The target was an anti-sigma regulatory factor (Ser/Thr protein kinase) from Actinokineospora.

Target sequence: MTTHQDLAVFSTTVPARAEQLAPLRGRIRGWLAGLRVPTAVRQDVVLAAHEAISDAIDQPRDDRDATVTLHWDRDVVVLTAVDHFTWTARAQHGEHPGERRLRVISRVAERVDLDIDADRGTLTAYFSVPRVIQSR

Starting minibinder sequence: MSEAMELLLRFIELFEPVRVERPVEIRIKPPAPSEPATYTFEAENVTVRYTERKTEGGSIGELVIRLRRA

In silico complex, binder last:
């Protein structure tokens, strides 16, 4: 059954383990390339997804999965990472790893929404896709 | 110092040195805030605003950080 014929959606759930990062980057890069997303945007999205999953890996828990969702509707690629960012308002000494990752994502995304519920968060990042001029 | 002000100052410290190639907006919805507040900070490259409003289920706080191209 096709729900949104004009939308492209990618979703994957992997164990939150470091060895999953390279395969995940490859899958995301391949999906974006198949949709002809420009290389500079692909690199930005892959970097942001890498940072989001790395936050989940840093948390001390057993059997945790990480879920990354991407969708694209011509002008914007949207990355959603669920339960992959931790944040604390009380980190007043030194930089928390989640804060550093948020800074990195912010340098490559045009908008970042972070919705923190108790001790977990949902990160949504938006990447503008430049209009391709003329056929190639 | 209120919890909201500490949050705002933390994000000012975190993002004031950041330089971006294009304008960026960051919206953070923190865990339930402890008190109503509205705070705004502006600098050459960054604006930080924290707003809290009451809703049916409690209070909602939102921190909006806007980074301008350097």
């Amino acid at each position: 059954m096709t729900t949104h014929q004009d939308l492209a959606v990618f979703s994957t759930t992997v164990p939150a383990r470091a060895e999953q990062l390279a395969p995940l980057r490859g899958r995301i890069r391949g999906w974006l390339a198949g949709l002809r997303v420009p290389t500079a945007v692909r690199q930005d999205v892959v970097l942001a997804a890498h940072e989001a999953i790395s936050d989940a890996i840093d948390q001390p828990r057993d059997d945790r999965d990480a879920t990354v969702t991407l969708h694209w509707d011509r002008d914007v690629v949207v990355l959603t990472a669920v339960d992959h960012f931790t944040w604390t308002a009380r980190a007043q000494h030194g930089e928390h790893p989640g804060e550093r990752r948020l800074r990195v994502i912010s340098r490559v995304a045009e908008r970042v929404d972070l919705d923190i519920d108790a001790d977990r968060g949902t990160l949504t990042a938006y990447f503008s896709v430049p209009r391709v001029i003329q056929s190639r | 110092m209120s919890e909201a002000m500490e949050l705002l100052l933390r994000f000012i410290e975190l993002f004031e040195p950041v330089r971006v190639e294009r304008p960026v907006e960051i919206r953070i919805k923190p865990p339930a805030p402890s008190e109503p507040a509205t705070y705004t900070f502006e600098a050459e490259n960054v604006t930080v605003r924290y707003t809290e409003r009451k809703t049916e289920g409690g209070s909602i706080g939102e921190l909006v950080i806007r980074l301008r191209r350097a």

All effects described here are computational: structures and outcomes alike came from prediction, not from an assay.

## Variant 1: E35D

For E35D, the model expected binding to fall. The binder's Glu35 lay in a loop with no steady target contact, yet shortening it by one methylene left the complex without a reliable pose. The contacts did not explain this.

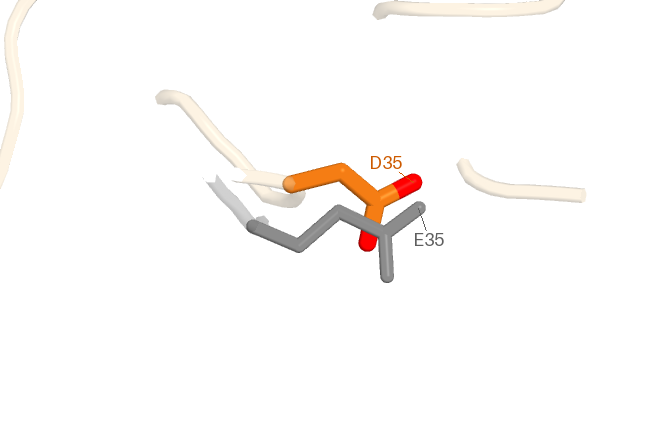
E35D overlaid on the earlier pose, with the old side chain gray and the new one orange; target residues, blue in the close-ups, are too distant to be drawn here. In every panel, a dashed line is a polar contact in that particular model; a bond that most other predictions lack is treated as absent in the text.

## Variant 2: L14Q and R27Y

Together, L14Q and R27Y hurt predicted binding. Leu14, in the binder's first helix, had packed against target Glu99 and Arg103. Arg27, in its first strand, had formed backbone hydrogen bonds with target Val112 and Leu114 while lying near the like-charged Arg111. Tyrosine removed that like charge and glutamine made the helix face more polar, but with no dependable pose their effects could not be separated.

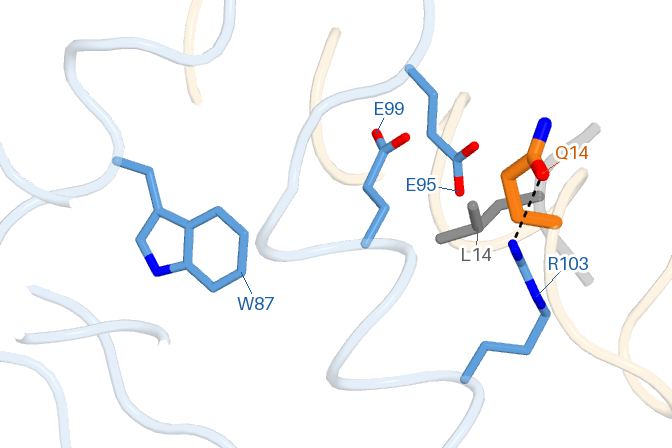
L14Q with target Trp87, Glu95, Glu99 and Arg103.

## Variant 3: L14A

The modelled grip of the L14A variant loosened, and its placement became uncertain. Alanine cannot reach as far as leucine toward the aliphatic stems of target Glu99 and Arg103, so lost packing may have mattered in this otherwise unchanged helix.

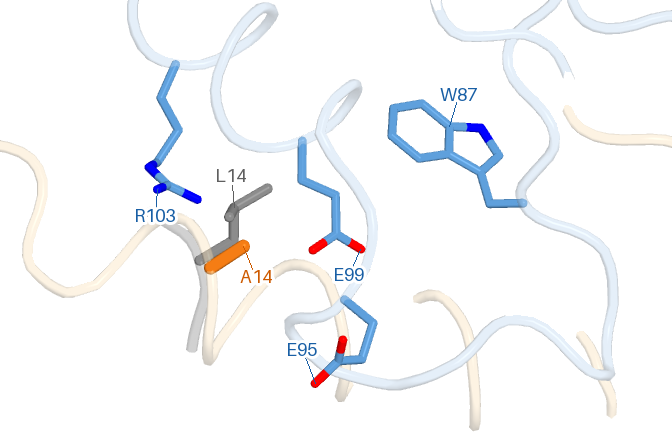
L14A with target Trp87, Glu95, Glu99 and Arg103.

## Variant 4: V18Q and E25W

With V18Q and E25W, the binder was predicted to hold the target more loosely. Its loop residue Val18 had rested on target Arg103, and Glu25 had paired through its backbone with target Glu110 and Val112. No pose could be trusted afterwards. Either a polar group at a packing site or a bulky indole in place of an acid could have been responsible.

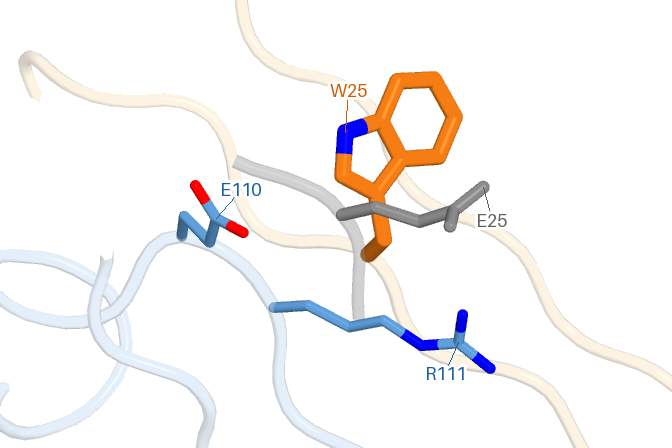
E25W overlaid on the earlier pose, with target Glu110 and Arg111.

## Variant 5: L14A, R22N and F41R

All told, the L14A, R22N and F41R variant was predicted to bind about as well as the current lead, which was retained. The binder's Ala14 only grazed target Arg103, and Asn22 lost arginine's salt bridge to target Asp44 and hydrogen bond to the Val108 backbone. Position 41, in the second strand, made no steady contact in either form. Binder Ile28 gained packing on target Ile116, perhaps offsetting the losses. The cost of L14A evidently depended on its context.

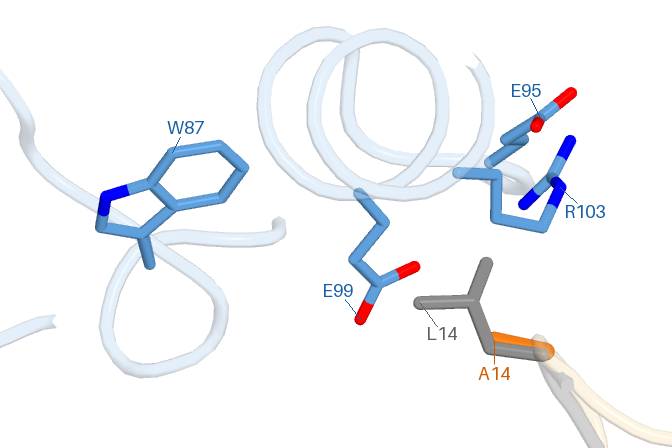
L14A with target Trp87, Glu95, Glu99 and Arg103.

## Variant 6: E6D, L7Y and V18I

For E6D, L7Y and V18I, binding was expected to fall. In the binder's helix, Glu6 had lacked a steady partner and Leu7 had only brushed target Trp87, while Val18 in the following loop had packed on target Arg103. Larger side chains at 7 and 18 might have fitted poorly, but the model could not place the variant with confidence.

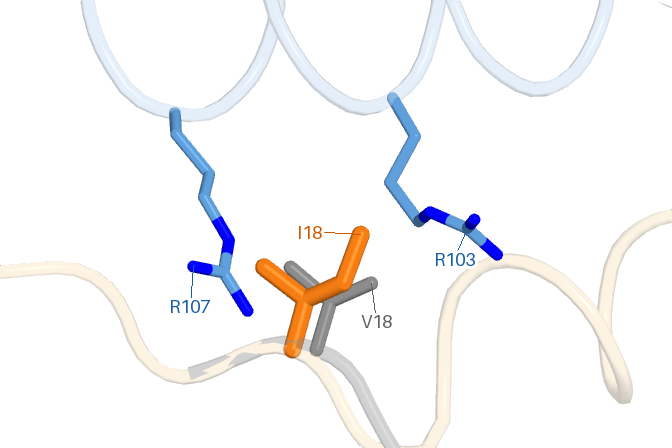
V18I with target Arg103 and Arg107.

## Variant 7: R10Y and V18D

When evaluated, R10Y with V18D hurt predicted binding. The binder's helical Arg10 had formed a salt bridge with target Glu99 and a hydrogen bond to the Ala91 backbone. Tyrosine cannot supply that charge, and aspartate, although complementary to target Arg103, lacks valine's nonpolar surface. Either loss was a plausible cause, and no clear pose emerged.

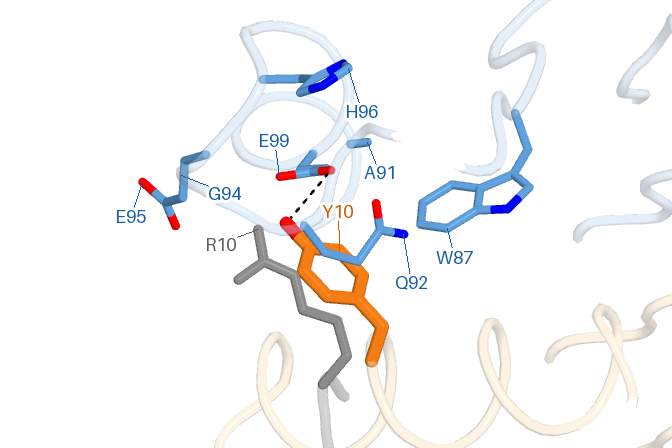
R10Y with nearby target residues, including Trp87, Ala91, His96 and Glu99.

## Variant 8: E6A and I28F

The computed grip of the E6A and I28F variant loosened, leaving its pose unresolved. Binder Glu6 had made no lasting contact, whereas Ile28 had packed from the first strand onto target Leu114. A rigid aromatic ring may have suited that site less than a branched aliphatic chain, although I28F was not tested alone.

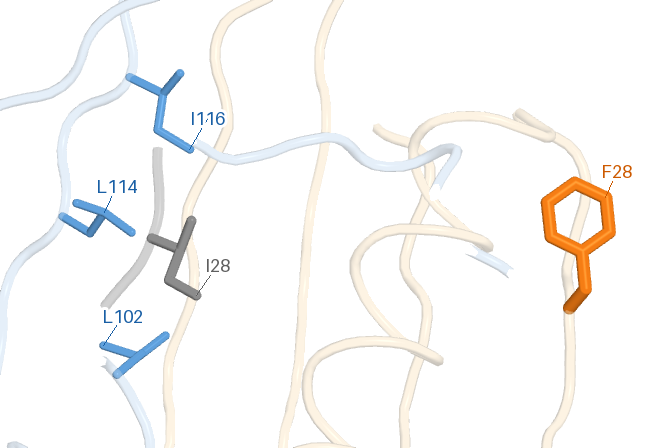
I28F overlaid on the earlier pose, with target Leu102, Leu114 and Ile116.

## Variant 9: P30S

With P30S, the binder was predicted to hold the target more tightly, and this variant became the current lead. Near the end of the binder's first strand, Pro30 had scarcely reached target Ile116. Ser30 packed against it, while neighbouring Pro31 gave up that contact. Removing the proline ring probably let the strand end settle more comfortably.

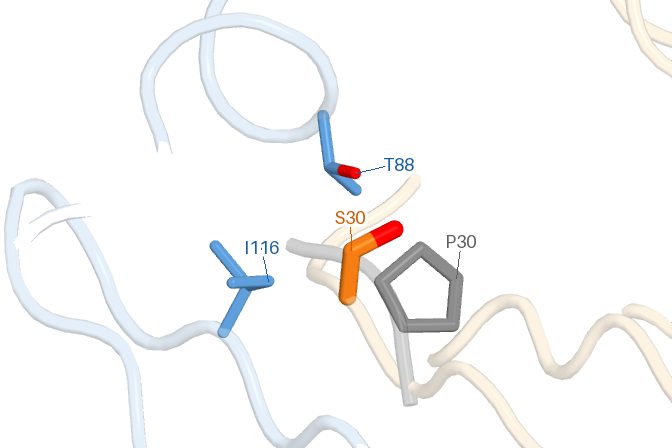
P30S with target Thr88 and Ile116.

## Variant 10: V24I and K29F

Overall, the V24I and K29F variant was predicted to bind much more weakly, with no credible pose. Both mutations lay in the binder's first strand, where Val24 had packed on target Ser106 and Glu110, and Lys29 had made backbone hydrogen bonds with Leu114 and Ile116. Added bulk at 24, or loss of a positive charge near target Asp115, may have disturbed the pairing.

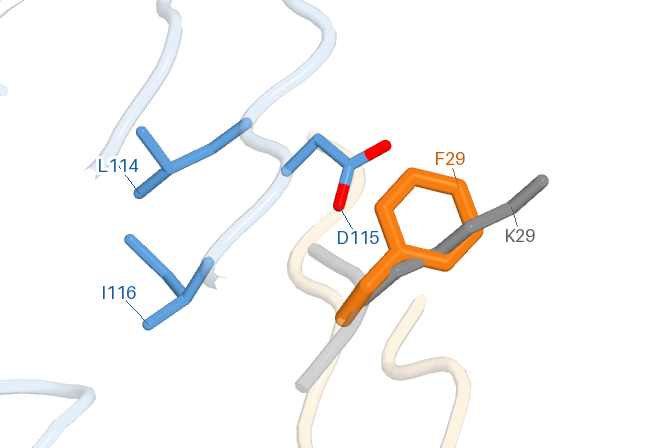
K29F overlaid on the earlier pose, with target Leu114, Asp115 and Ile116.

## Variant 11: F11M and L14A

For F11M with L14A, the model expected binding to rise, and both were carried into the current lead. In the binder's helix, Phe11 had packed on target Trp87, whereas Met11 packed on Glu99. Ala14 lost leucine's packing on Glu99 and Arg103 but kept a backbone hydrogen bond involving Arg103, and binder Val18 gained contact with target Arg107. Since L14A alone had been unfavorable, flexible methionine may have compensated by covering Glu99.

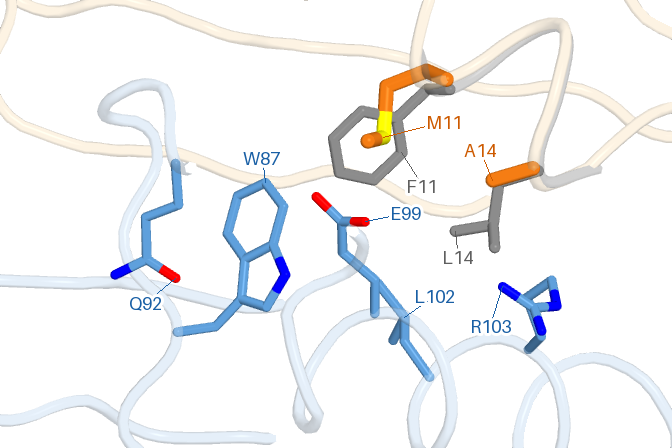
F11M and L14A with target Trp87, Gln92, Glu99, Leu102 and Arg103.

## Variant 12: R22N and A32G

Combining R22N with A32G hurt predicted binding severely and left the pose in doubt. Both lay in binder loops: Arg22 had only skimmed target Glu110 and Ser128, and Ala32 had no steady contact. Such light contacts did not account for the loss, particularly as R22N had been tolerated in variant 5.

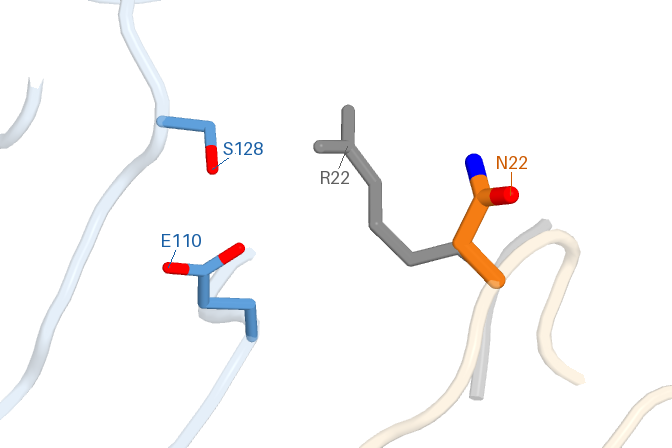
R22N overlaid on the earlier pose, with target Glu110 and Ser128.

## Variant 13: R19K and S30M

The modelled grip of the R19K and S30M variant neither tightened nor loosened appreciably, so the current lead stood. In the binder's loop, Lys19 kept arginine's charge and its glancing contact with target Arg107. The longer Met30 packed on target Trp87 in place of Ile116, an exchange that brought no net gain in this pairing.

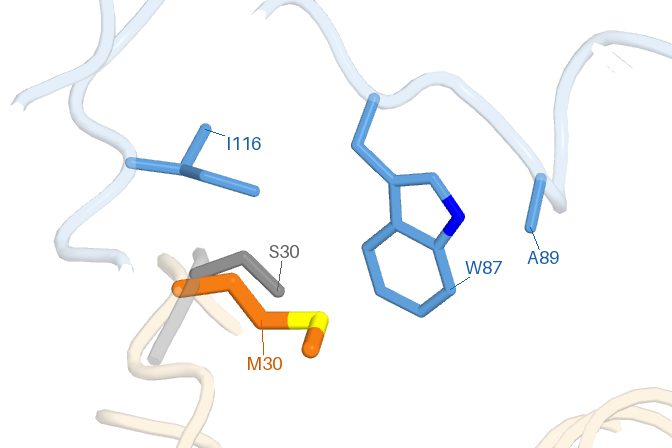
S30M with target Trp87, Ala89 and Ile116.

## Variant 14: I26Q and K29R

With I26Q and K29R, the binder was predicted to attach far more loosely and could not be positioned reliably. Its Ile26 had packed against target Leu102, Ser106 and Val112, a largely nonpolar patch where an amide would probably be costly to bury. K29R preserved charge at a site paired by its backbone to target Leu114 and Ile116, making I26Q the likelier, though unproven, cause.

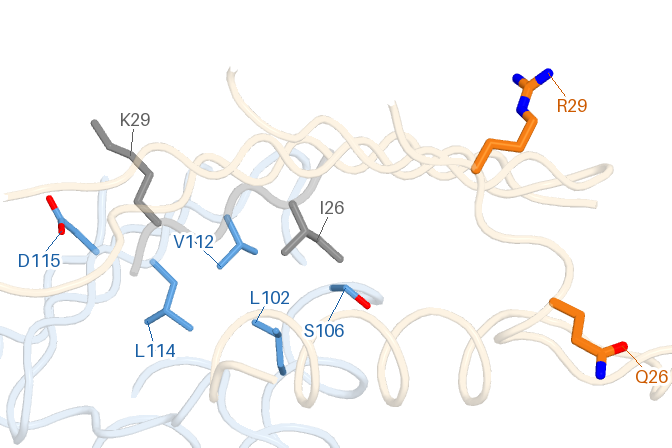
K29R and I26Q overlaid on the earlier pose, with target Leu102, Ser106, Val112, Leu114 and Asp115.

## Variant 15: L8V and S30M

Taken together, L8V and S30M were predicted to strengthen binding, and the variant became the current lead. Binder Met30 again traded serine's contact with target Ile116 for Trp87, whose indole suits a flexible thioether. Helix position 8 made no steady contact in either form. Because S30M had been neutral alongside R19K, the gain could not be assigned to methionine alone.

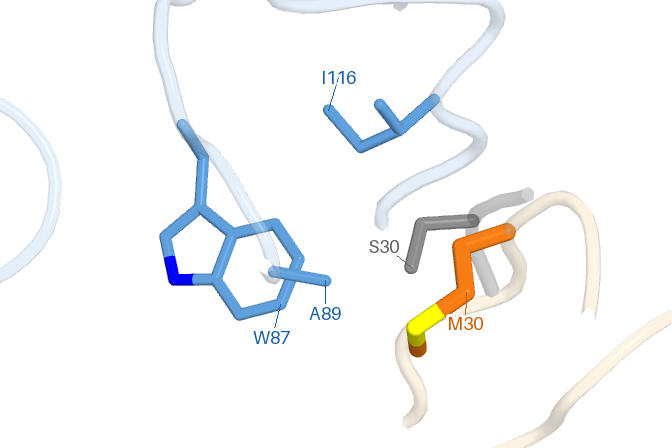
S30M with target Trp87, Ala89 and Ile116.

## Variant 16: R19W

For R19W, binding was expected to fall. The binder's Trp19 retained the backbone hydrogen bond that Arg19 had made with target Arg107, so the contacts offered no explanation. This loop position may prefer a flexible, charged side chain, consistent with the earlier tolerance of lysine.

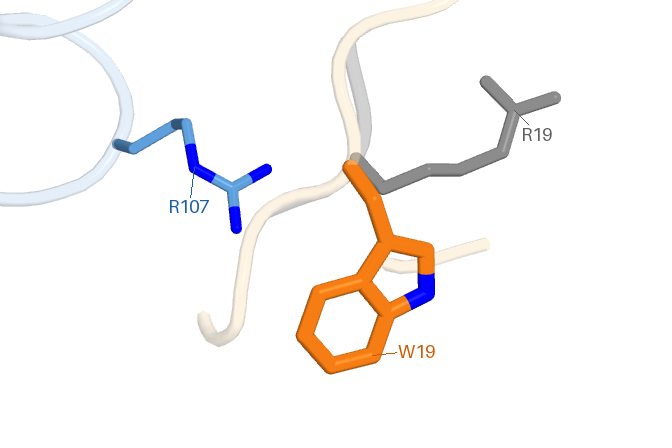
R19W with target Arg107.

## Variant 17: E6R, A32G and T47S

Evaluated jointly, E6R, A32G and T47S helped predicted binding, and all were carried into the current lead. They lay in the binder's first helix, a loop and the third strand, respectively, and none touched the target steadily before or after. The benefit was presumably indirect, perhaps through charge or flexibility, and could not be apportioned.

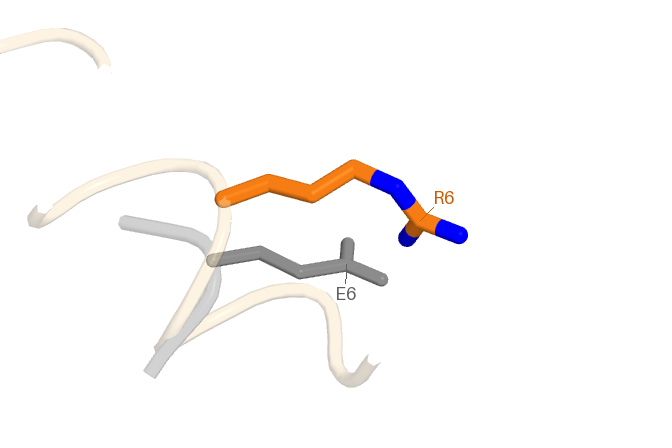
E6R, with no target residue near enough to be drawn.

## Variant 18: I12L and V18L

The computed grip of the I12L and V18L variant was essentially unchanged, and neither mutation was kept. Helix position 12 remained without a steady contact. The binder's Leu18 preserved valine's packing on target Arg103 and extended it to Arg107, but the broader contact brought no evident advantage.

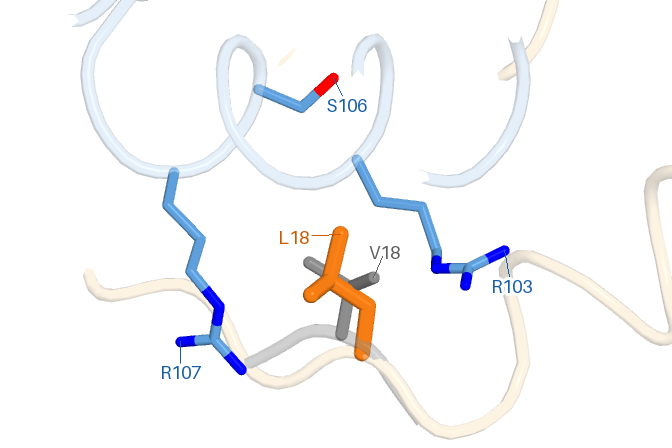
V18L with target Arg103, Ser106 and Arg107.

## Variant 19: F15Y and P31A

With F15Y and P31A, the binder was predicted to hold the target far more loosely, and no convincing pose remained. Its helical Phe15 had packed on target Leu102 and Arg103, and Pro31, at the strand's end, on Asp117. Burying a hydroxyl against leucine may have been costly, although loss of the rigid proline could also have contributed.

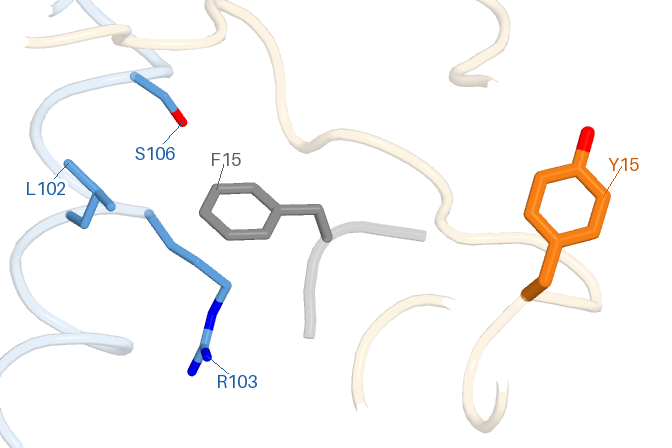
F15Y overlaid on the earlier pose, with target Leu102, Arg103 and Ser106.

## The final design and the target's preferences

The best design overall was variant 17, which differed from the start by E6R, L8V, F11M, L14A, P30M, A32G and T47S. It was predicted to bind far better than the starting design, with a confidently modelled interface.

Final sequence: MSEAMRLVLRMIEAFEPVRVERPVEIRIKMPGPSEPATYTFEAENVSVRYTERKTEGGSIGELVIRLRRA

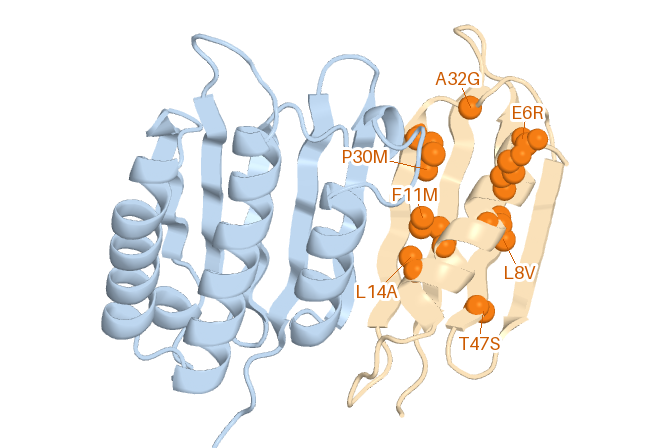
The final complex, with the target pale blue, the binder pale orange and side chains that differ from the start as orange spheres.

The predictions favored a binder strand paired with the target's own, through backbone hydrogen bonds from Glu25, Arg27 and Lys29 to target Glu110, Val112, Leu114 and Ile116. Branched aliphatic side chains lined this strand: Val24 on target Ser106, Ile26 on Leu102, Ser106 and Val112, and Ile28 on Trp87 and Leu114. Binder Lys29 and Pro31 packed on target Asp115 and Asp117, respectively. Position 30 did better without proline, although Met30 showed no steady contact in the final model.

Against the target's helical surface, the predictions favored nonpolar packing flanked by arginines. Binder Met11 covered target Trp87 and Glu99, Phe15 lay on Leu102 and Arg103, and valine or leucine at 18 rested on Arg103. Binder Arg10 and Arg22 formed salt bridges with target Glu99 and Glu110, respectively, and Arg19 made a backbone hydrogen bond with Arg107. Alanine at 14 was favorable in combination with Met11, but not alone.

The predictions disfavored tryptophan at binder position 19 and, unexplained by any contact, aspartate at 35. They also argued against polar groups at 15, 18 and 26, aromatic replacements along the paired strand, and loss of Arg10, though these cautions were less certain because each came from combined mutations.